# Editing a minibinder against 3-hydroxyacyl-ACP dehydratase

The target is 3-hydroxyacyl-ACP dehydratase from a Bacteroidota bacterium.

Target sequence: MKRISNPKINNEKMLIKGFYKIQKIRSHDSRISASIRLNPDHEVYKGHFPGQPVVPGVIQLQIVKEILEESLGQELHMGKVSSAKYLKIITPEKSGKLQITIDYQKTDEDAYKVNAIIGSGETIFTKVKMILK

Starting binder: MREFEIDGNRYVAYYDDDDYPLKVAEVDEDGEELSSVIIQKDGSLTFSGDFYLTDEVFEEIIKLL

Folding the sequences together gives this model.
Amino acid sequence: MKRISNPKINNEKMLIKGFYKIQKIRSHDSRISASIRLNPDHEVYKGHFPGQPVVPGVIQLQIVKEILEESLGQELHMGKVSSAKYLKIITPEKSGKLQITIDYQKTDEDAYKVNAIIGSGETIFTKVKMILK
Amino acid sequence: MREFEIDGNRYVAYYDDDDYPLKVAEVDEDGEELSSVIIQKDGSLTFSGDFYLTDEVFEEIIKLL
């Protein structure tokens, strides 16, 4: 019997699935550089916002987490967000390709102190400091 | 106004006048706010207190966007 898949289909995973694709990811000395392509037709934009697609800040945090998880091969959970600075609005039409830089340091408590920048070319959209564990 | 509970922790979520900002607050058993996140129309976030955006909380927030 084919499982109807309920445990692996939650709204978080379904919504973030298809939101973007990782095009490149490189890791060196606890720094990750990734490039991603946004999907401008994602269902989230129907509600956020009709006629004016905007990348939600919660999804920006989730993308940083998922890129670090992919690079480390490790499932992580979001802890405290120490700072999130949303300097410019990200729209999928104008900023369909993004560069994400993550600097991380493992702490004494089996957590990661994470500093991330989301940008495109010389533009910086978002700066995040958070704990992932 | 929406309410949800995750692992015994209660949350309330609401808009101001049916429009953004969207506020999601963790509340105690008396309904008093312990922590919150405010989601602005431009997609930015403002955290108050020790609000933790766990996988389950994130899932609920995505339903509200």

All structures and outcomes here are model predictions, and none is an experimental measurement.

## Round 1: Y52P and F58L

When you put Y52P and F58L into the starting binder, the first baseline, predicted affinity falls. The binder's loop residue Tyr52 lies against target Gly79 and Lys80, while proline makes no lasting contact. In the binder's helix, Phe58 covers target Val58, Ile59 and Gln62, and the smaller leucine trades Ile59 for Leu15. Losing either ring could be responsible, and neither edit is kept.

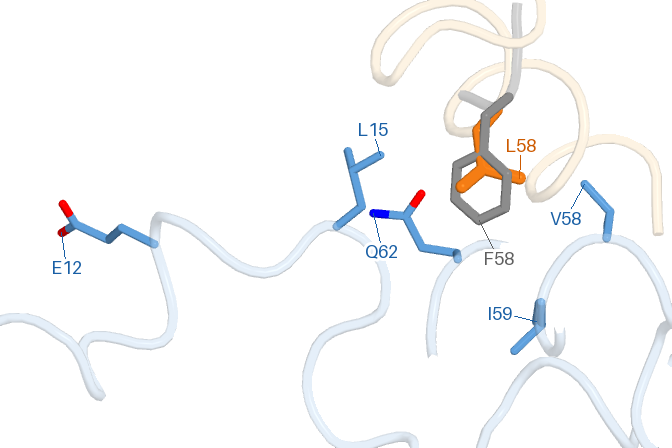
F58L near target Leu15, Val58, Ile59 and Gln62, with the old side chain gray, the new one orange and target residues blue. Throughout, dashed lines are the polar contacts of just the one model drawn; the text goes by what most predictions agree on, which may be fewer bonds.

## Round 2: L45F

L45F sharply lowers predicted affinity. Leu45, on the binder's fifth strand, nestles among target Gly57, Val58, Leu61 and Tyr86. With phenylalanine there, no reliable binding arrangement emerges. The ring is also hydrophobic, so its bulk and rigid shape are the likely problem. Leucine stays.

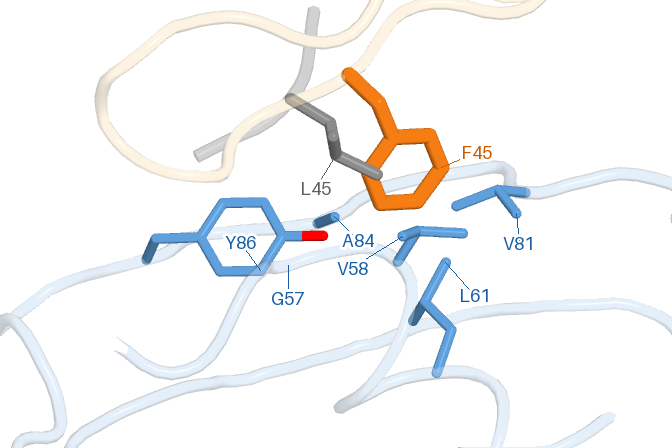
L45F among target Gly57, Val58, Leu61 and Tyr86.

## Round 3: S44A

With S44A, the modelled complex stays about as strong as before. Serine and alanine at this strand position both rest against target Tyr86, suggesting that the hydroxyl adds little. Elsewhere, target Leu15 gains contact with binder Asp55 and Phe58 and loses binder Ile62. The baseline keeps serine.

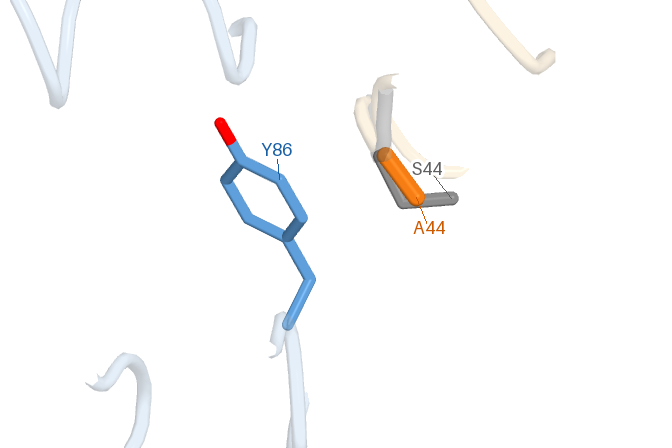
S44A beside target Tyr86.

## Round 4: L45N and Y52L

For L45N with Y52L, the predicted interface is far worse than the baseline's. Binder Asn45 touches target Gly57 and Tyr86 and hydrogen-bonds to Tyr86 and the Val58 backbone, but gives up leucine's packing against Val58 and Leu61. Binder Leu52 reaches target Gly79 but not Lys80.

The new hydrogen bonds may not repay the cost of stripping water from an amide in a largely nonpolar site, though the lost tyrosine could also matter. Both edits are dropped.

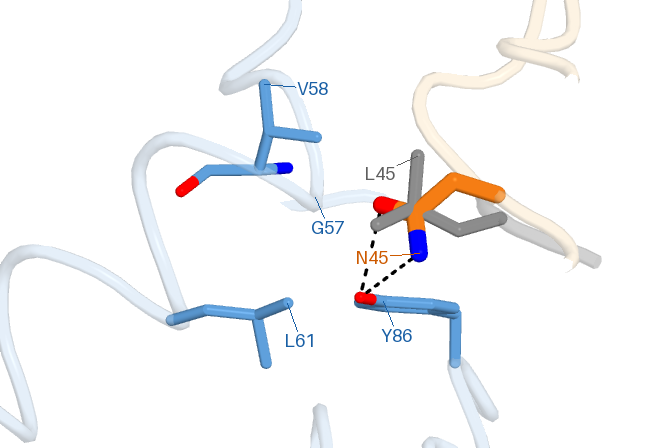
L45N among target Gly57, Val58, Leu61 and Tyr86.

## Round 5: K41Y and S44Y

When K41Y and S44Y enter the baseline, predicted binding is greatly weakened. In a binder loop, Tyr41 meets target Phe49 as the lysine does. Binder Tyr44 keeps the contact with target Tyr86 and adds a hydrogen bond to its backbone.

However, the binder shifts on the target, and its Asp42, Ile61 and Ile62 lose target Ile89, Val58 and Leu15, respectively. The added bulk may disturb the fit, but neither ring can be singled out. The baseline stands.

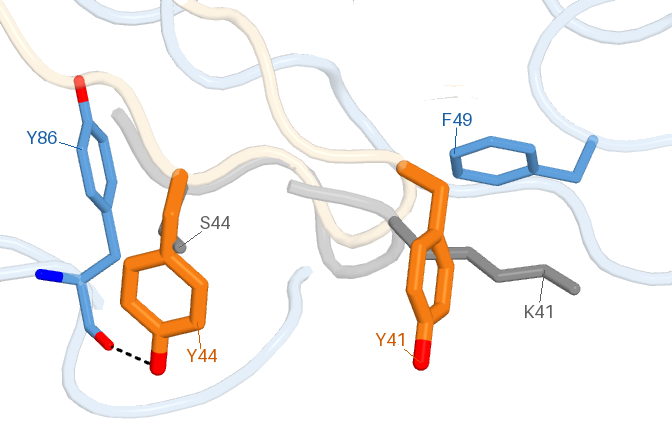
S44Y and K41Y with target Tyr86 and Phe49.

## Round 6: L45Y

Bearing L45Y, the binder is expected to bind much less strongly. Leucine's fit against target Gly57, Val58, Leu61 and Tyr86 gives way to an uncertain placement of the whole binder. This echoes phenylalanine and suggests too little room for a ring, with or without a hydroxyl. The edit is discarded.

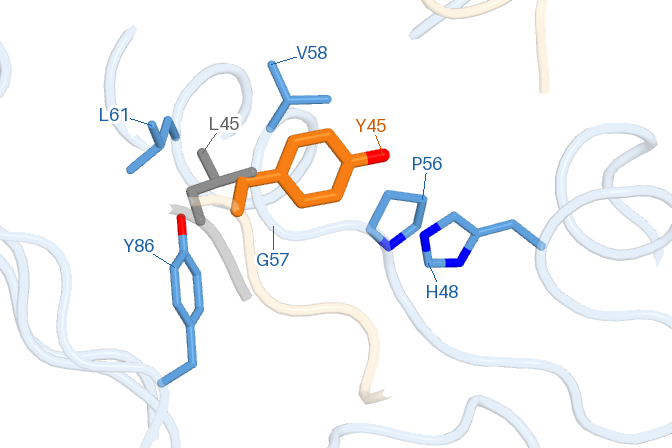
L45Y near target Gly57, Val58, Leu61 and Tyr86.

## Round 7: L45R

When you put L45R into the binder, predicted affinity falls steeply, and again no dependable complex forms. Arginine is long and charged, and the target residues surrounding the binder's Leu45 offer no acidic partner. Size and charge probably both count against it, and leucine remains.

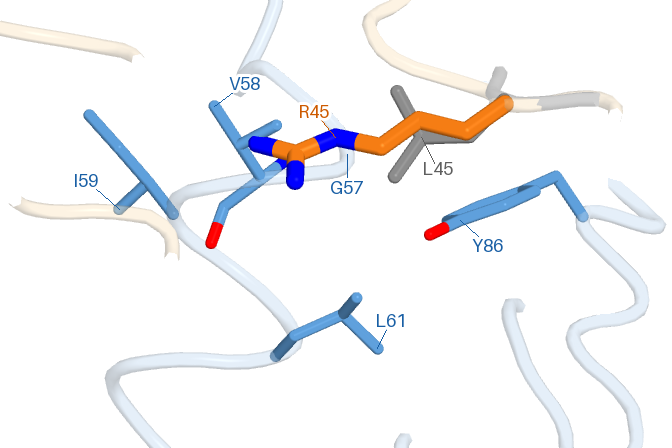
L45R laid onto the earlier design's pose, near target Gly57, Val58, Leu61 and Tyr86.

## Round 8: I39H

Here's what I39H does: it raises predicted affinity. Ile39, on the binder's fourth strand, only grazes target Val58, whereas histidine settles against it. The flat ring may cover this nonpolar side chain better.

The binder's helix contacts also change. Its Asp55 gains a salt bridge to target Lys13, and its Asp55 and Phe58 pick up target Leu15, while its Ile61 and Ile62 release target Val58 and Leu15, respectively. This design becomes the baseline.

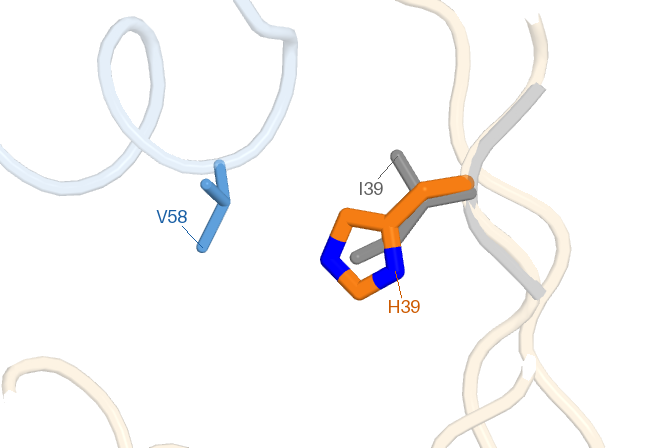
I39H beside target Val58.

## Round 9: Y20V

Owing to Y20V, the modelled complex weakens greatly. The binder's Tyr20 extends from a loop to target His48 and Phe49, and valine holds on to neither. The salt bridge from binder Asp55 to target Lys13 also disappears. Valine seems too short to replace a ring against these aromatic residues, so tyrosine stays.

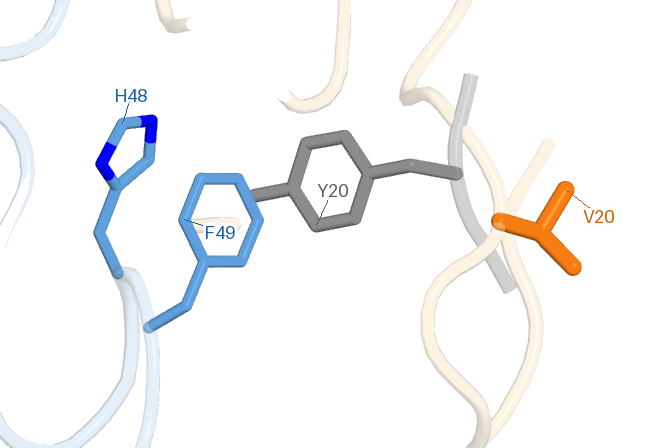
Y20V near target His48 and Phe49.

## Round 10: F47L and F58G

For F47L with F58G, predicted binding is far poorer than the baseline's. The binder's strand residue Phe47 sits against target Leu61 and Val81, and its Phe58 now spans target Leu15, Ile16, Val58, Ile59 and Gln62. The variant has no trustworthy placement on the target.

Glycine removes a broad hydrophobic surface and can destabilize a helix, while leucine shrinks a second contact. Their separate effects are unknown, and both rings stay.

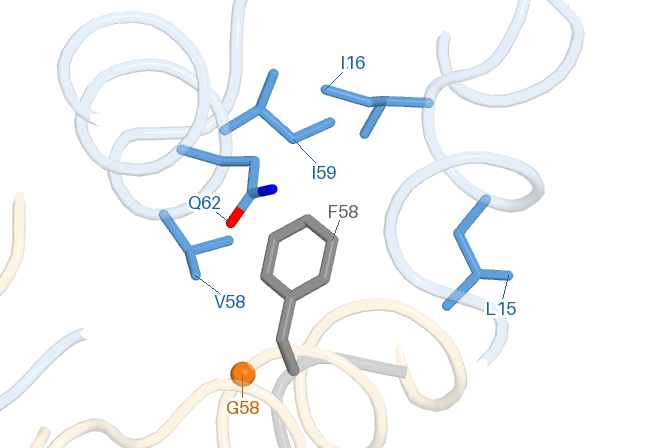
F58G near target Leu15, Ile16, Val58, Ile59 and Gln62.

## Round 11: D55S

When D55S is introduced, predicted binding is severely weakened. Asp55, in the binder's helix, forms salt bridges with target Lys13 and Lys65 and touches Leu15. Short, neutral serine keeps none of this, and other contacts fade, including the salt bridge from binder Asp50 to target Lys80. Attraction to the lysines apparently outweighs any repulsion from the target's nearby Glu75. Aspartate is retained.

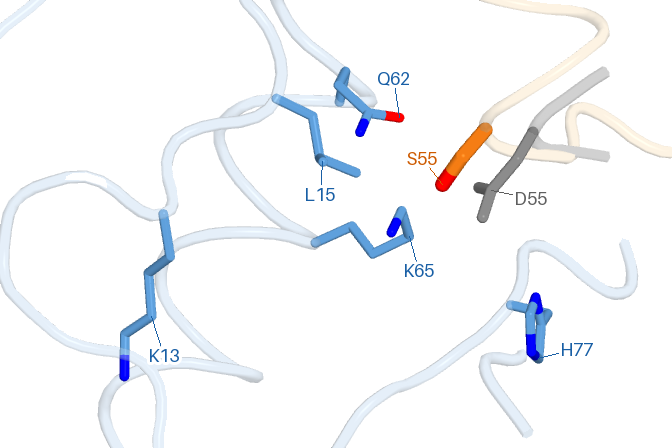
D55S near target Lys13, Leu15 and Lys65.

## Round 12: D42N

Bearing D42N, the binder is predicted to bind far less strongly. Aspartate and asparagine both touch target Ile89 from this binder loop, and the only contact lost is elsewhere, between binder Asp55 and target Lys13. The local contacts do not explain so large a drop. The edit is not kept.

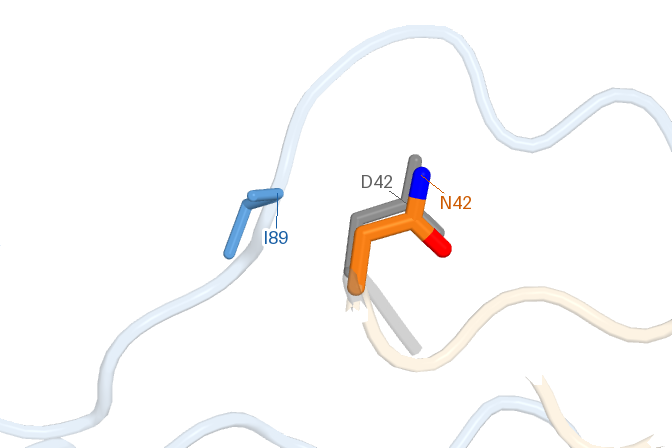
D42N beside target Ile89.

## Round 13: Q40F and L45V

When you put Q40F and L45V into the binder, predicted affinity rises. Position 40, on the binder's fourth strand, has no persistent target contact as either glutamine or phenylalanine. Binder Val45 keeps target Gly57 and Tyr86 but no longer reaches Val58 or Leu61.

Valine is compact, nonpolar and well suited to strands, which may help in a site that appears cramped. Still, no new contact explains the gain, and it cannot be assigned to one edit. Both join the baseline.

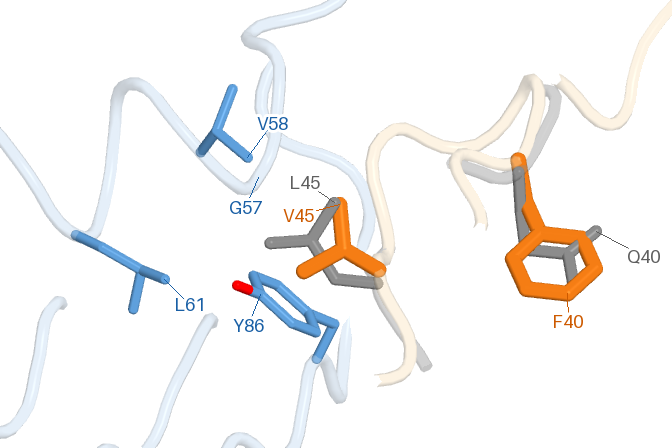
L45V and Q40F, with target Gly57, Val58, Leu61 and Tyr86.

## Round 14: D16P

D16P raises predicted affinity. Neither aspartate nor proline at this binder loop position makes a stable contact with the target, so contacts do not account for the change. Proline may stiffen the loop, or removing the negative charge may help. The edit is carried forward.

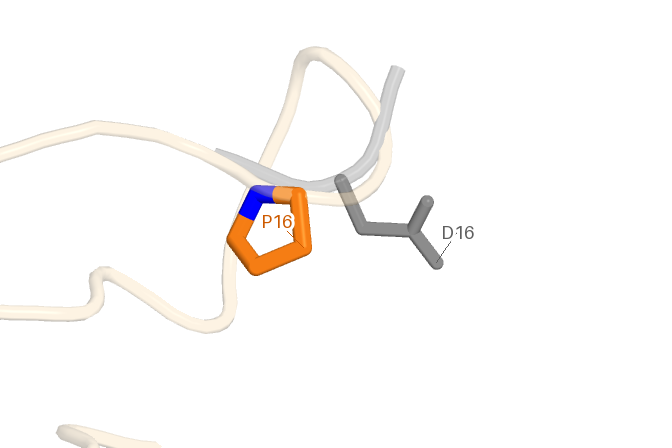
D16P, with no target residue close enough to be drawn.

## Round 15: E59Q

With E59Q, the complex is expected to remain about as strong. Glutamate and glutamine both lean on target Leu15 from the binder's helix, suggesting that this contact does not need a charge. Binder Tyr52 loses touch with target Lys80 at no evident cost. The baseline keeps glutamate.

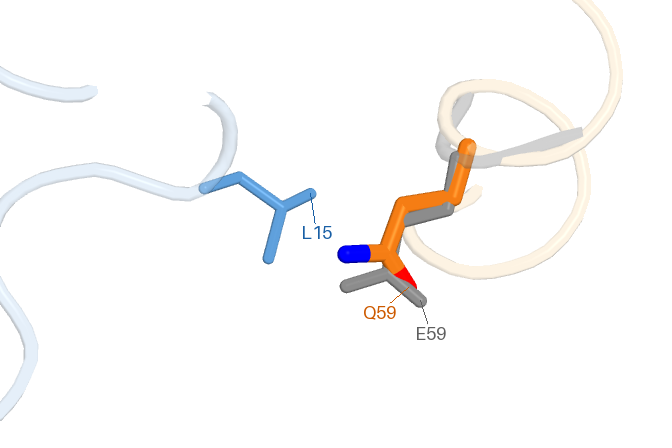
E59Q beside target Leu15.

## Round 16: L53M

For L53M, the predicted interface is much worse than the baseline's. The binder's loop residue Leu53 fits against target Val58 and Met78, but the methionine variant cannot be placed with confidence. Both side chains are hydrophobic, so leucine's branched, less flexible shape may be what matters. Leucine stays.

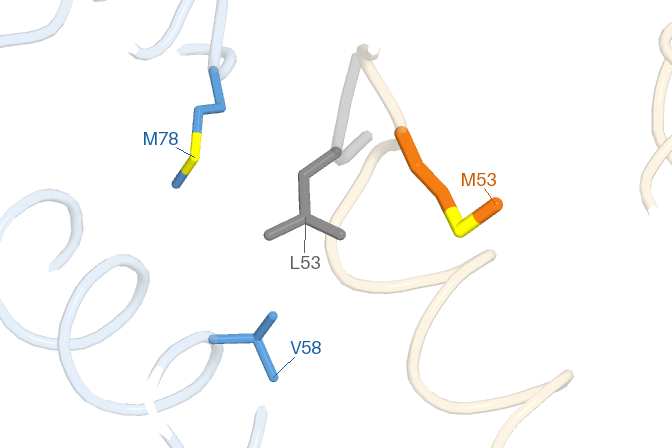
L53M laid onto the earlier design's pose, near target Val58 and Met78.

## The best design

The best design carries D16P, I39H, Q40F and L45V. It is predicted to bind far better than the starting binder, with a confidently modelled interface.

Final binder: MREFEIDGNRYVAYYPDDDYPLKVAEVDEDGEELSSVIHFKDGSVTFSGDFYLTDEVFEEIIKLL

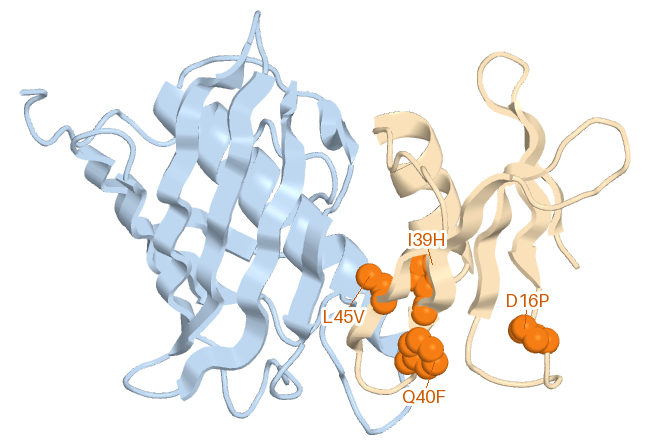
The whole final complex, with the target pale blue, the binder pale orange and side chains that differ from the start as orange spheres.

## What this target wants

The predictions favor close, mostly nonpolar packing around the target's Gly57 to Gln62 helix, with a backbone hydrogen bond from binder Gly43 to target Gly57. Binder position 45, facing target Gly57 and Tyr86, appears to need a compact aliphatic side chain such as valine or leucine. Against target Val58, the preferred binder residues are His39 and Leu53.

The favored binder also has an aromatic ring at position 20 for target Phe49 and an aspartate at 55 for target Lys65. It retains Phe47, Tyr52 and Phe58, although these are only replaced in paired edits. Its Pro16 helps without a steady target contact, and Phe40 is supported only together with Val45. Binder position 44 tolerates alanine, and 59 tolerates glutamine.

In the binder, the predictions argue against rings or arginine at 45, valine at 20, methionine at 53, and the neutral replacements D42N and D55S. They also disfavor L45N with Y52L and K41Y with S44Y, even though both pairs add hydrogen bonds.